# Fitting a minibinder to a putative pre-16S rRNA nuclease

An exposed helix that carries both aliphatic and charged side chains poses a mixed problem in recognition: a partner must fit its shape while compensating for the water displaced from its polar groups. The putative pre-16S rRNA nuclease of Blochmanniella pennsylvanica presents such a helix, flanked by loops, to an 88-residue minibinder. All structures and binding outcomes here are computed, and none is measured.

Target sequence: MRDVNCVGIVMGFDFGTKHIGVAIGQKLTCTAQPLTVLQSQSGVPNWKRIRDIYNTWKPMIFVVGLPLKIDGSEQPITILAKIFAIQLKELFPVPVKMHDERFSTSEARLNYFKYYHDDLCARSNIKINAIAAGVILKSWLNKS

Starting binder: SNYSRSFLRLRDLILDVASSLGRWVRETAKMKGAAKRAEKRELQSVLGMVAPSLRALIARMKNPKERQELSNLLEGFLKNALADIDGL

Modelled complex:
Amino acid sequence: MRDVNCVGIVMGFDFGTKHIGVAIGQKLTCTAQPLTVLQSQSGVPNWKRIRDIYNTWKPMIFVVGLPLKIDGSEQPITILAKIFAIQLKELFPVPVKMHDERFSTSEARLNYFKYYHDDLCARSNIKINAIAAGVILKSWLNKS
Amino acid sequence: SNYSRSFLRLRDLILDVASSLGRWVRETAKMKGAAKRAEKRELQSVLGMVAPSLRALIARMKNPKERQELSNLLEGFLKNALADIDGL
């Protein structure tokens, strides 16, 4: 009987041209937590850091936020996020899923941010971009 | 023909990017003044990030014939996109 990836670690990304938020979670418990924020150089992701994180956590699935406009249309960052997802697919031996982040409720987003922000309101190691990645990953876990 | 999965995936990505950028250029062409200039700068910035990322993906392909075919497709698209953006 094959044990599917739903019992393993899953990893989420909030793509940006300067910052990429990273989160980890577990499908079995339907939990997602912020992990780190990666700095990009002129739009180039820090692939060395992504590989280090992959080797540390050994996620079985990558989830990348699909940053659409409210009306569902694409914008420039949407194209770059799609390219990032394909780069992940070519570099790592795990499936990559894109997840539309428009459908997280305002209440769910506020509750998630409050939970992780209350520990330290200051500009410490839990940054907004990593929390945003956590929101994306939690949303994907709830819908999958 | 018997193209690899990586080839088909990258071809489809290149075509999707070309379609999206073409639409944005046409929409920008309808704008005027400071808004058009700001959008032109945004398009130039996005193209500057798209081009090296797609080139890097193609360069990793092992099959030299597939690599050359995708390079030809990409460079043709980039030449046309750059000319269209510069003409805004």

The binder's first two helices cover target residues P76, I79, L80, I83 and I86, with the target's E74, K82, K89 and E90 along the border. Each step makes one substitution in the baseline, the best design so far.

## Step 1: V50L

Compared with the baseline, the binder carrying V50L shows a predicted loss of affinity. On binder helix 2, valine rests against target I83, while leucine also reaches L80. The added contact brings no net benefit, perhaps because the larger side chain shifts the seating of the helices. Valine stays.

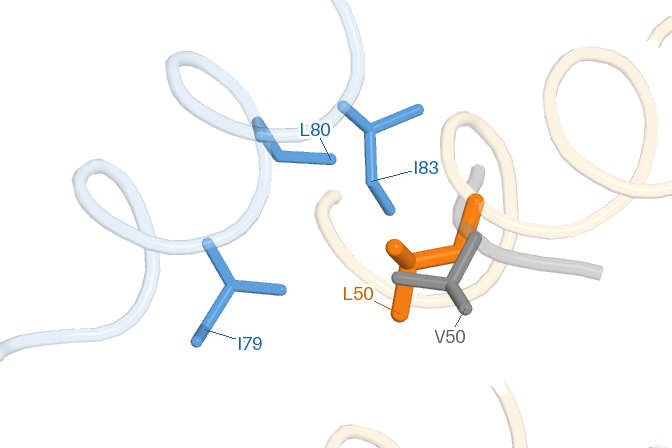
V50L beside target I79, L80 and I83, with the old side chain gray, the new one orange and target residues blue. In every panel, a dashed line is a polar contact in that particular model; the discussion ignores those that don't recur across predictions.

## Step 2: V17I

With V17I installed, the design is predicted to be an equivalent binder. Either side chain on helix 1 meets target I79 and I83, so the extra carbon finds no new partner. The baseline is unchanged.

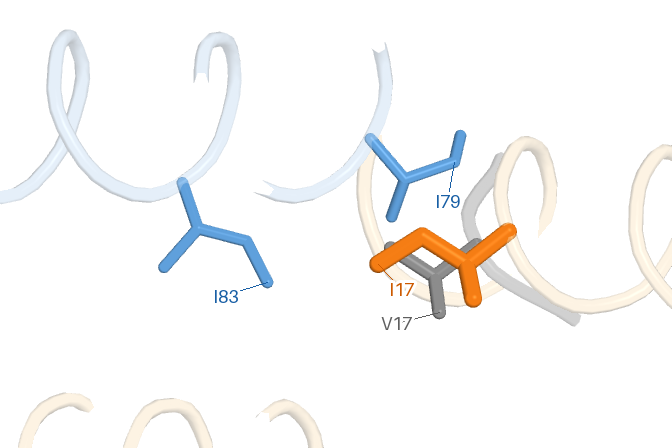
V17I with target I79 and I83.

## Step 3: V50W

The V50W variant is expected to bind far less tightly than the baseline. No reliable bound arrangement emerges, so crowding where valine meets target I83 is only an inference. The substitution is dropped.

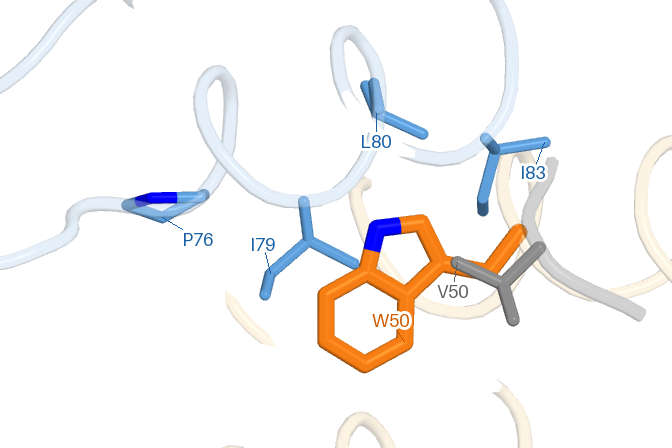
V50W with target P76, I79, L80 and I83.

## Step 4: R9T

Were the binder to take on R9T, predicted binding would hardly change. Arginine on helix 1 lies against target I86 and K89 and forms a salt bridge with E90, whereas threonine only grazes I86. A new bridge from binder R60 to target E90 may compensate, as may relief of repulsion from target K89. Arginine is retained.

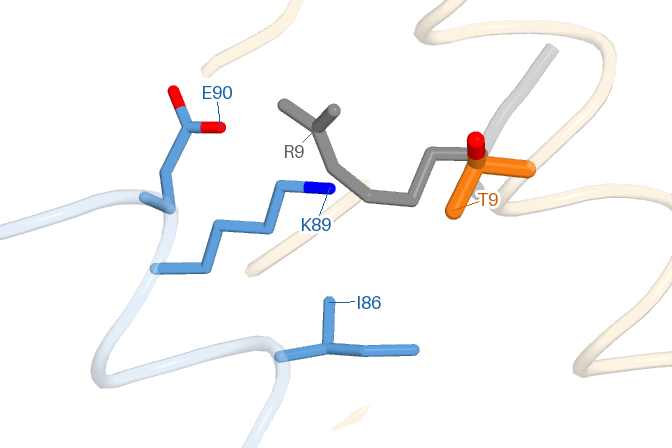
R9T with target I86, K89 and E90.

## Step 5: R23W

In the model, R23W seems to hurt binding badly. Both residues at this helix 1 position make only marginal contact with target E74. Removing positive charge near that carboxylate could matter, but the contacts do not explain so large a loss. Arginine stays.

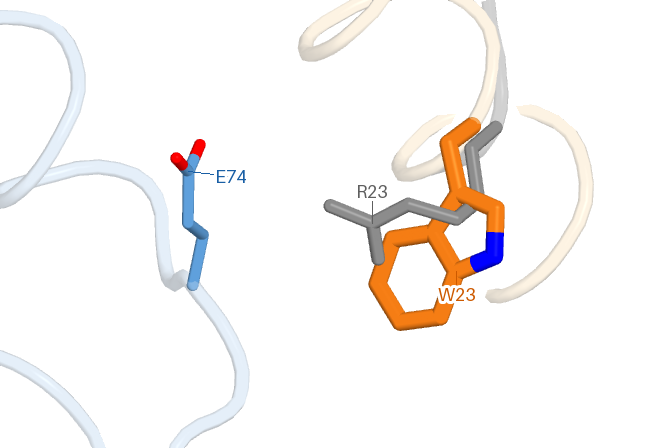
R23W with target E74.

## Step 6: V17A

V17A is predicted to favor complex formation. Alanine gives up valine's packing against target I79 and I83 and merely brushes I79, while binder V50 gains contact with target L80. A smaller residue may let the neighboring helix settle better, although the tolerance of isoleucine argues against a simple size rule. V17A enters the baseline.

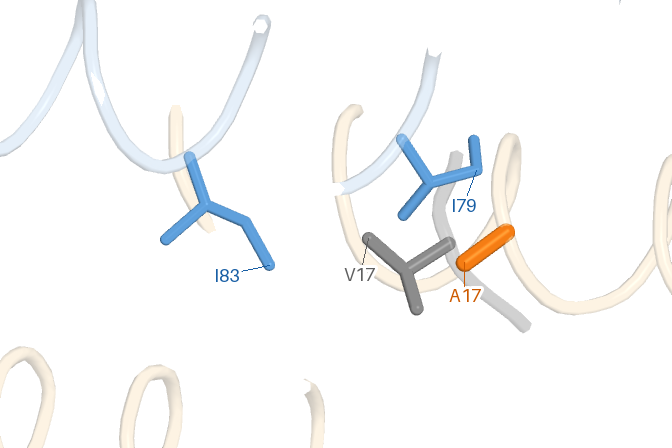
V17A with target I79 and I83.

## Step 7: D16Y

Relative to the new baseline, the binder carrying D16Y loses computed affinity. Aspartate on helix 1 forms a salt bridge with target K82, despite the like charge of target E74 nearby. Tyrosine hydrogen-bonds to E74 and lies against target I79 and K82, but these contacts apparently cannot replace the ion pair. Aspartate is kept.

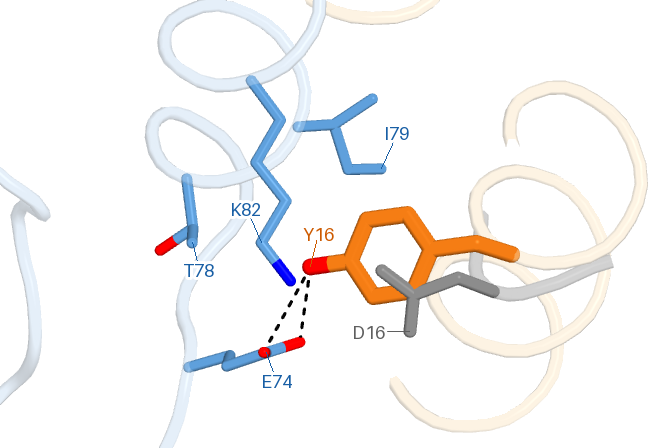
D16Y with target E74, T78, I79 and K82.

## Step 8: F77K

With F77K installed, the design is expected to prove an inferior binder. Neither residue at this helix 3 position has a lasting contact with the target. The effect is presumably indirect, with lysine perhaps disturbing nonpolar packing that supports the binding helices. Phenylalanine remains.

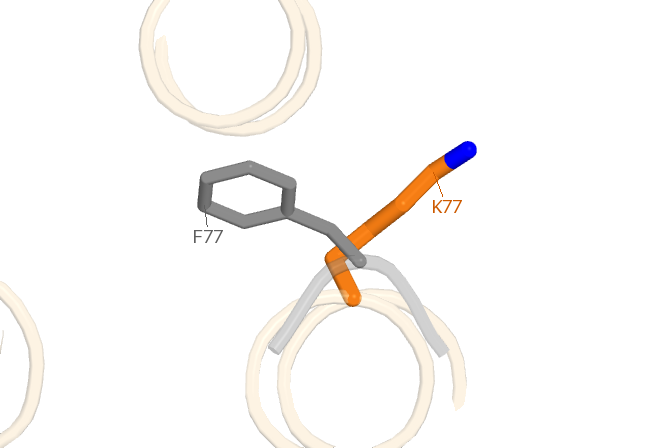
F77K, with no target residue close enough to be drawn.

## Step 9: V50W with A17 present

The V50W variant should, by prediction, bind far less tightly than the baseline. Valine now touches target L80 and I83, and tryptophan adds I79. Meanwhile binder W24 loses target Q75 and I79, suggesting that the bulky new ring displaces neighboring packing. Valine again stays.

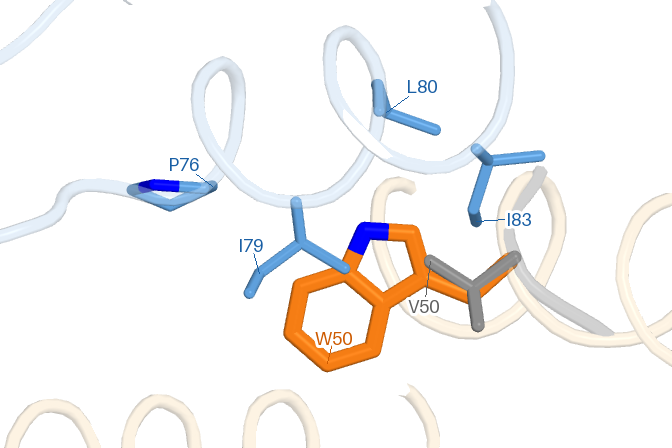
V50W among target P76, I79, L80 and I83.

## Step 10: M49K

Were the binder to take on M49K, the modelled result would be a large loss of binding. Both helix 2 side chains reach target T17, G43 and L80. Since the partners are the same, the likely cost is stripping water from a charged amine beside target L80 with no countercharge. Methionine is retained.

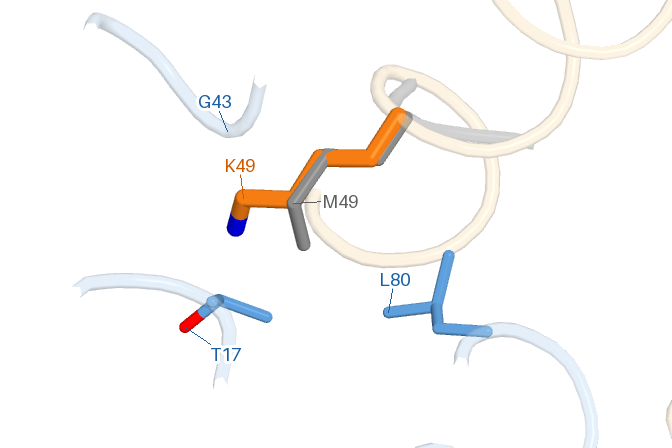
M49K with target T17, G43 and L80.

## Step 11: D16N

D16N appears to hurt predicted binding severely. Asparagine keeps roughly the shape of aspartate but loses the salt bridge to target K82, making only glancing contact with it and with target E74. Together with D16Y, this points to the negative charge as the useful feature. Aspartate stays.

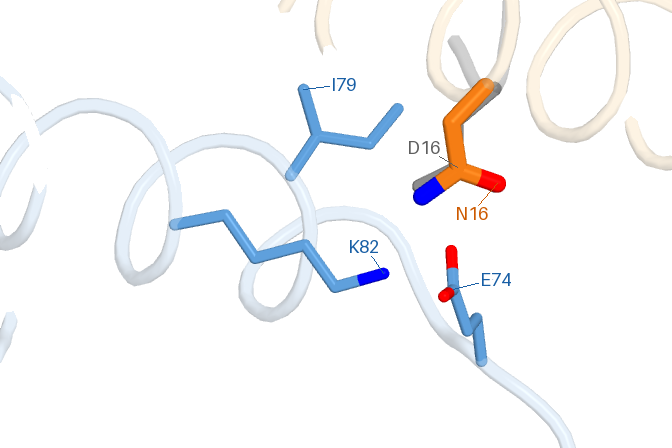
D16N with target E74, I79 and K82.

## Step 12: S53N

S53N likely favors complex formation, according to the computation. Serine on helix 2 scarcely reaches target I83 and Q87. Asparagine rests against Q87 and hydrogen-bonds both to it and to the backbone of target G43. The longer amide seems well suited to spanning the target's helix and adjacent loop. S53N is carried forward.

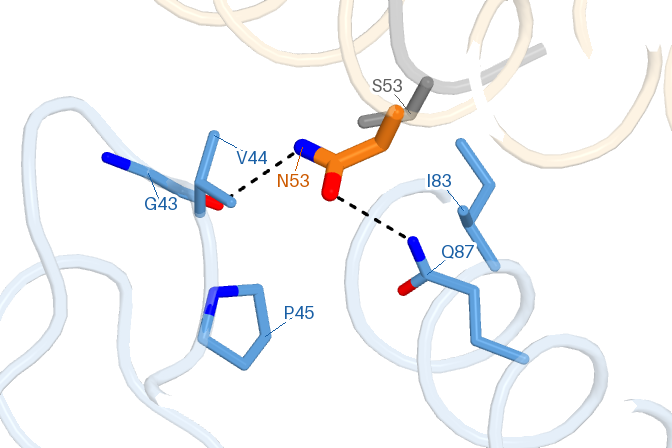
S53N with target G43, V44, P45, I83 and Q87.

## Step 13: L13S

Against this baseline, the binder carrying L13S shows essentially no change in predicted affinity. Leucine on helix 1 covers target K82, I83 and I86, while serine just skims the two isoleucines. New contacts elsewhere, including binder L21 against target I79, may offset the loss. Leucine is kept.

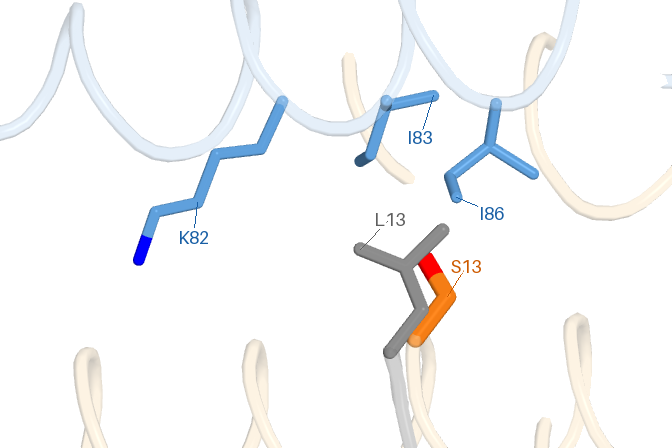
L13S with target K82, I83 and I86.

## Step 14: L57Y

With L57Y installed, the design is modelled as an equivalent binder. Tyrosine on helix 2 preserves leucine's contacts with target I86, Q87 and E90 and adds a hydrogen bond to E90. The bridge from binder D16 to target K82 disappears, however, so gain and loss may cancel. The baseline stands.

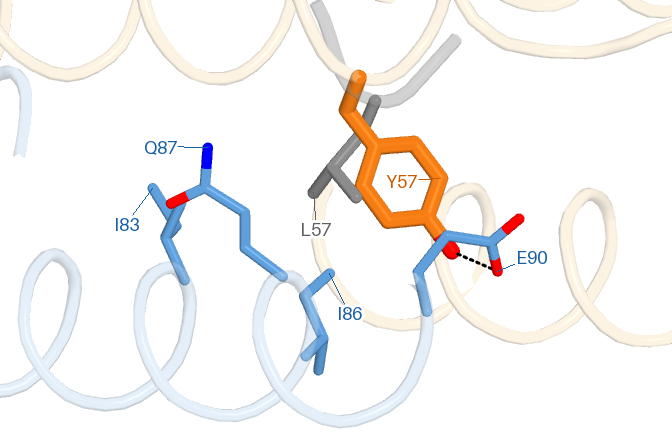
L57Y with target I83, I86, Q87 and E90.

## Step 15: L13M

The L13M variant is expected to bind about as well as the baseline. Methionine, similarly nonpolar, covers the same target residues as leucine: K82, I83 and I86. Alongside the serine result, this suggests a permissive position. Leucine remains.

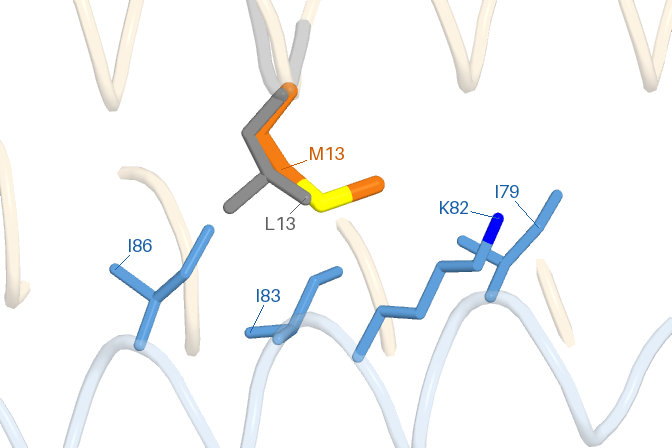
L13M with target I79, K82, I83 and I86.

## Step 16: S6H

Were the binder to adopt S6H, predicted binding would weaken. Serine, early in helix 1, hydrogen-bonds to target E90. Histidine keeps that bond and adds packing against E90, while binder R60 loses touch with target L91. These changes offer no clear explanation. Serine stays.

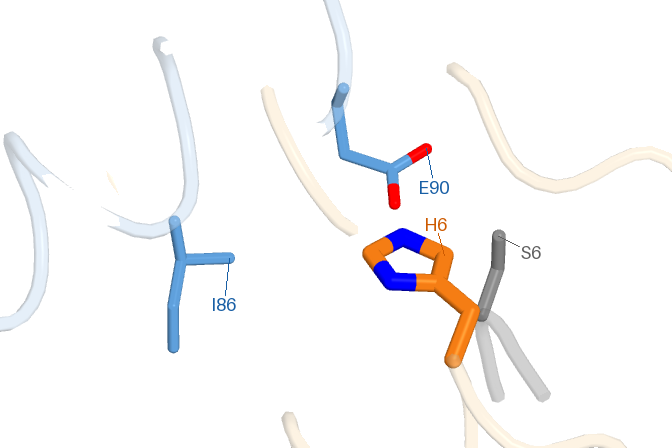
S6H with target I86 and E90.

## Step 17: W24L

W24L seems to help computed binding slightly. Tryptophan on helix 1 spreads across target E74, Q75, P76 and I79, whereas leucine touches only Q75 and P76. Binder S20 gains a hydrogen bond to target E74, and binder L21 and L43 meet target I79 and P76, respectively. The smaller side chain may let these neighbors approach. W24L is kept.

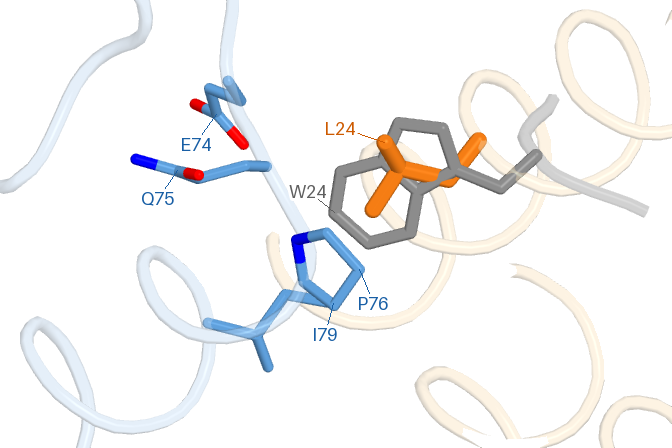
W24L with target E74, Q75, P76 and I79.

## The design carrying V17A, S53N and W24L

The best design overall combines these three substitutions. It is predicted to bind far better than the start, and its interface is modelled with confidence.

Final binder: SNYSRSFLRLRDLILDAASSLGRLVRETAKMKGAAKRAEKRELQSVLGMVAPNLRALIARMKNPKERQELSNLLEGFLKNALADIDGL

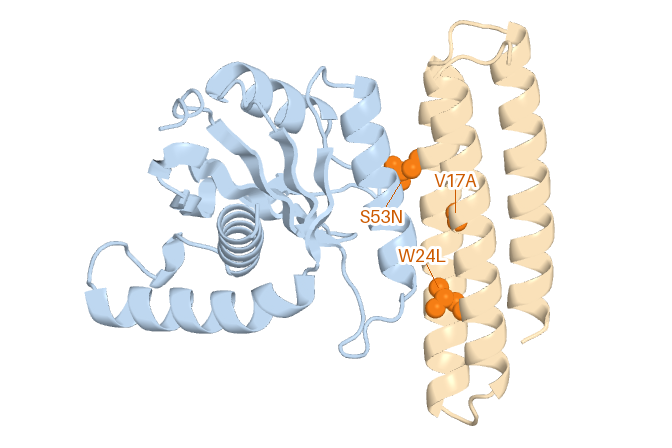
The final complex, with the target pale blue, the binder pale orange and the side chains that differ from the start as orange spheres.

## What this target wants from a binder

The predictions favor a nonpolar center of modest bulk. Binder V46, M49, V50 and L54 cover target L80 and I83, while binder L21, L24 and L43 cover the stretch from target Q75 to I79. Among the residues tried, alanine does best at binder position 17, valine at 50 and, narrowly, leucine at 24.

Around that center, they favor matched polar groups: a carboxylate at binder position 16 for target K82, and an amide at 53 for target Q87 and the G43 backbone. Serine is preferred to histidine at binder position 6, facing target E90. Binder positions 9, 13 and 57 touch the target but tolerate the alternatives tried.

The predictions disfavor enlarging binder V50, putting lysine at 49 or neutralizing D16. They also disfavor R23W and F77K, so even binder residues with little or no target contact cannot be assumed free to change.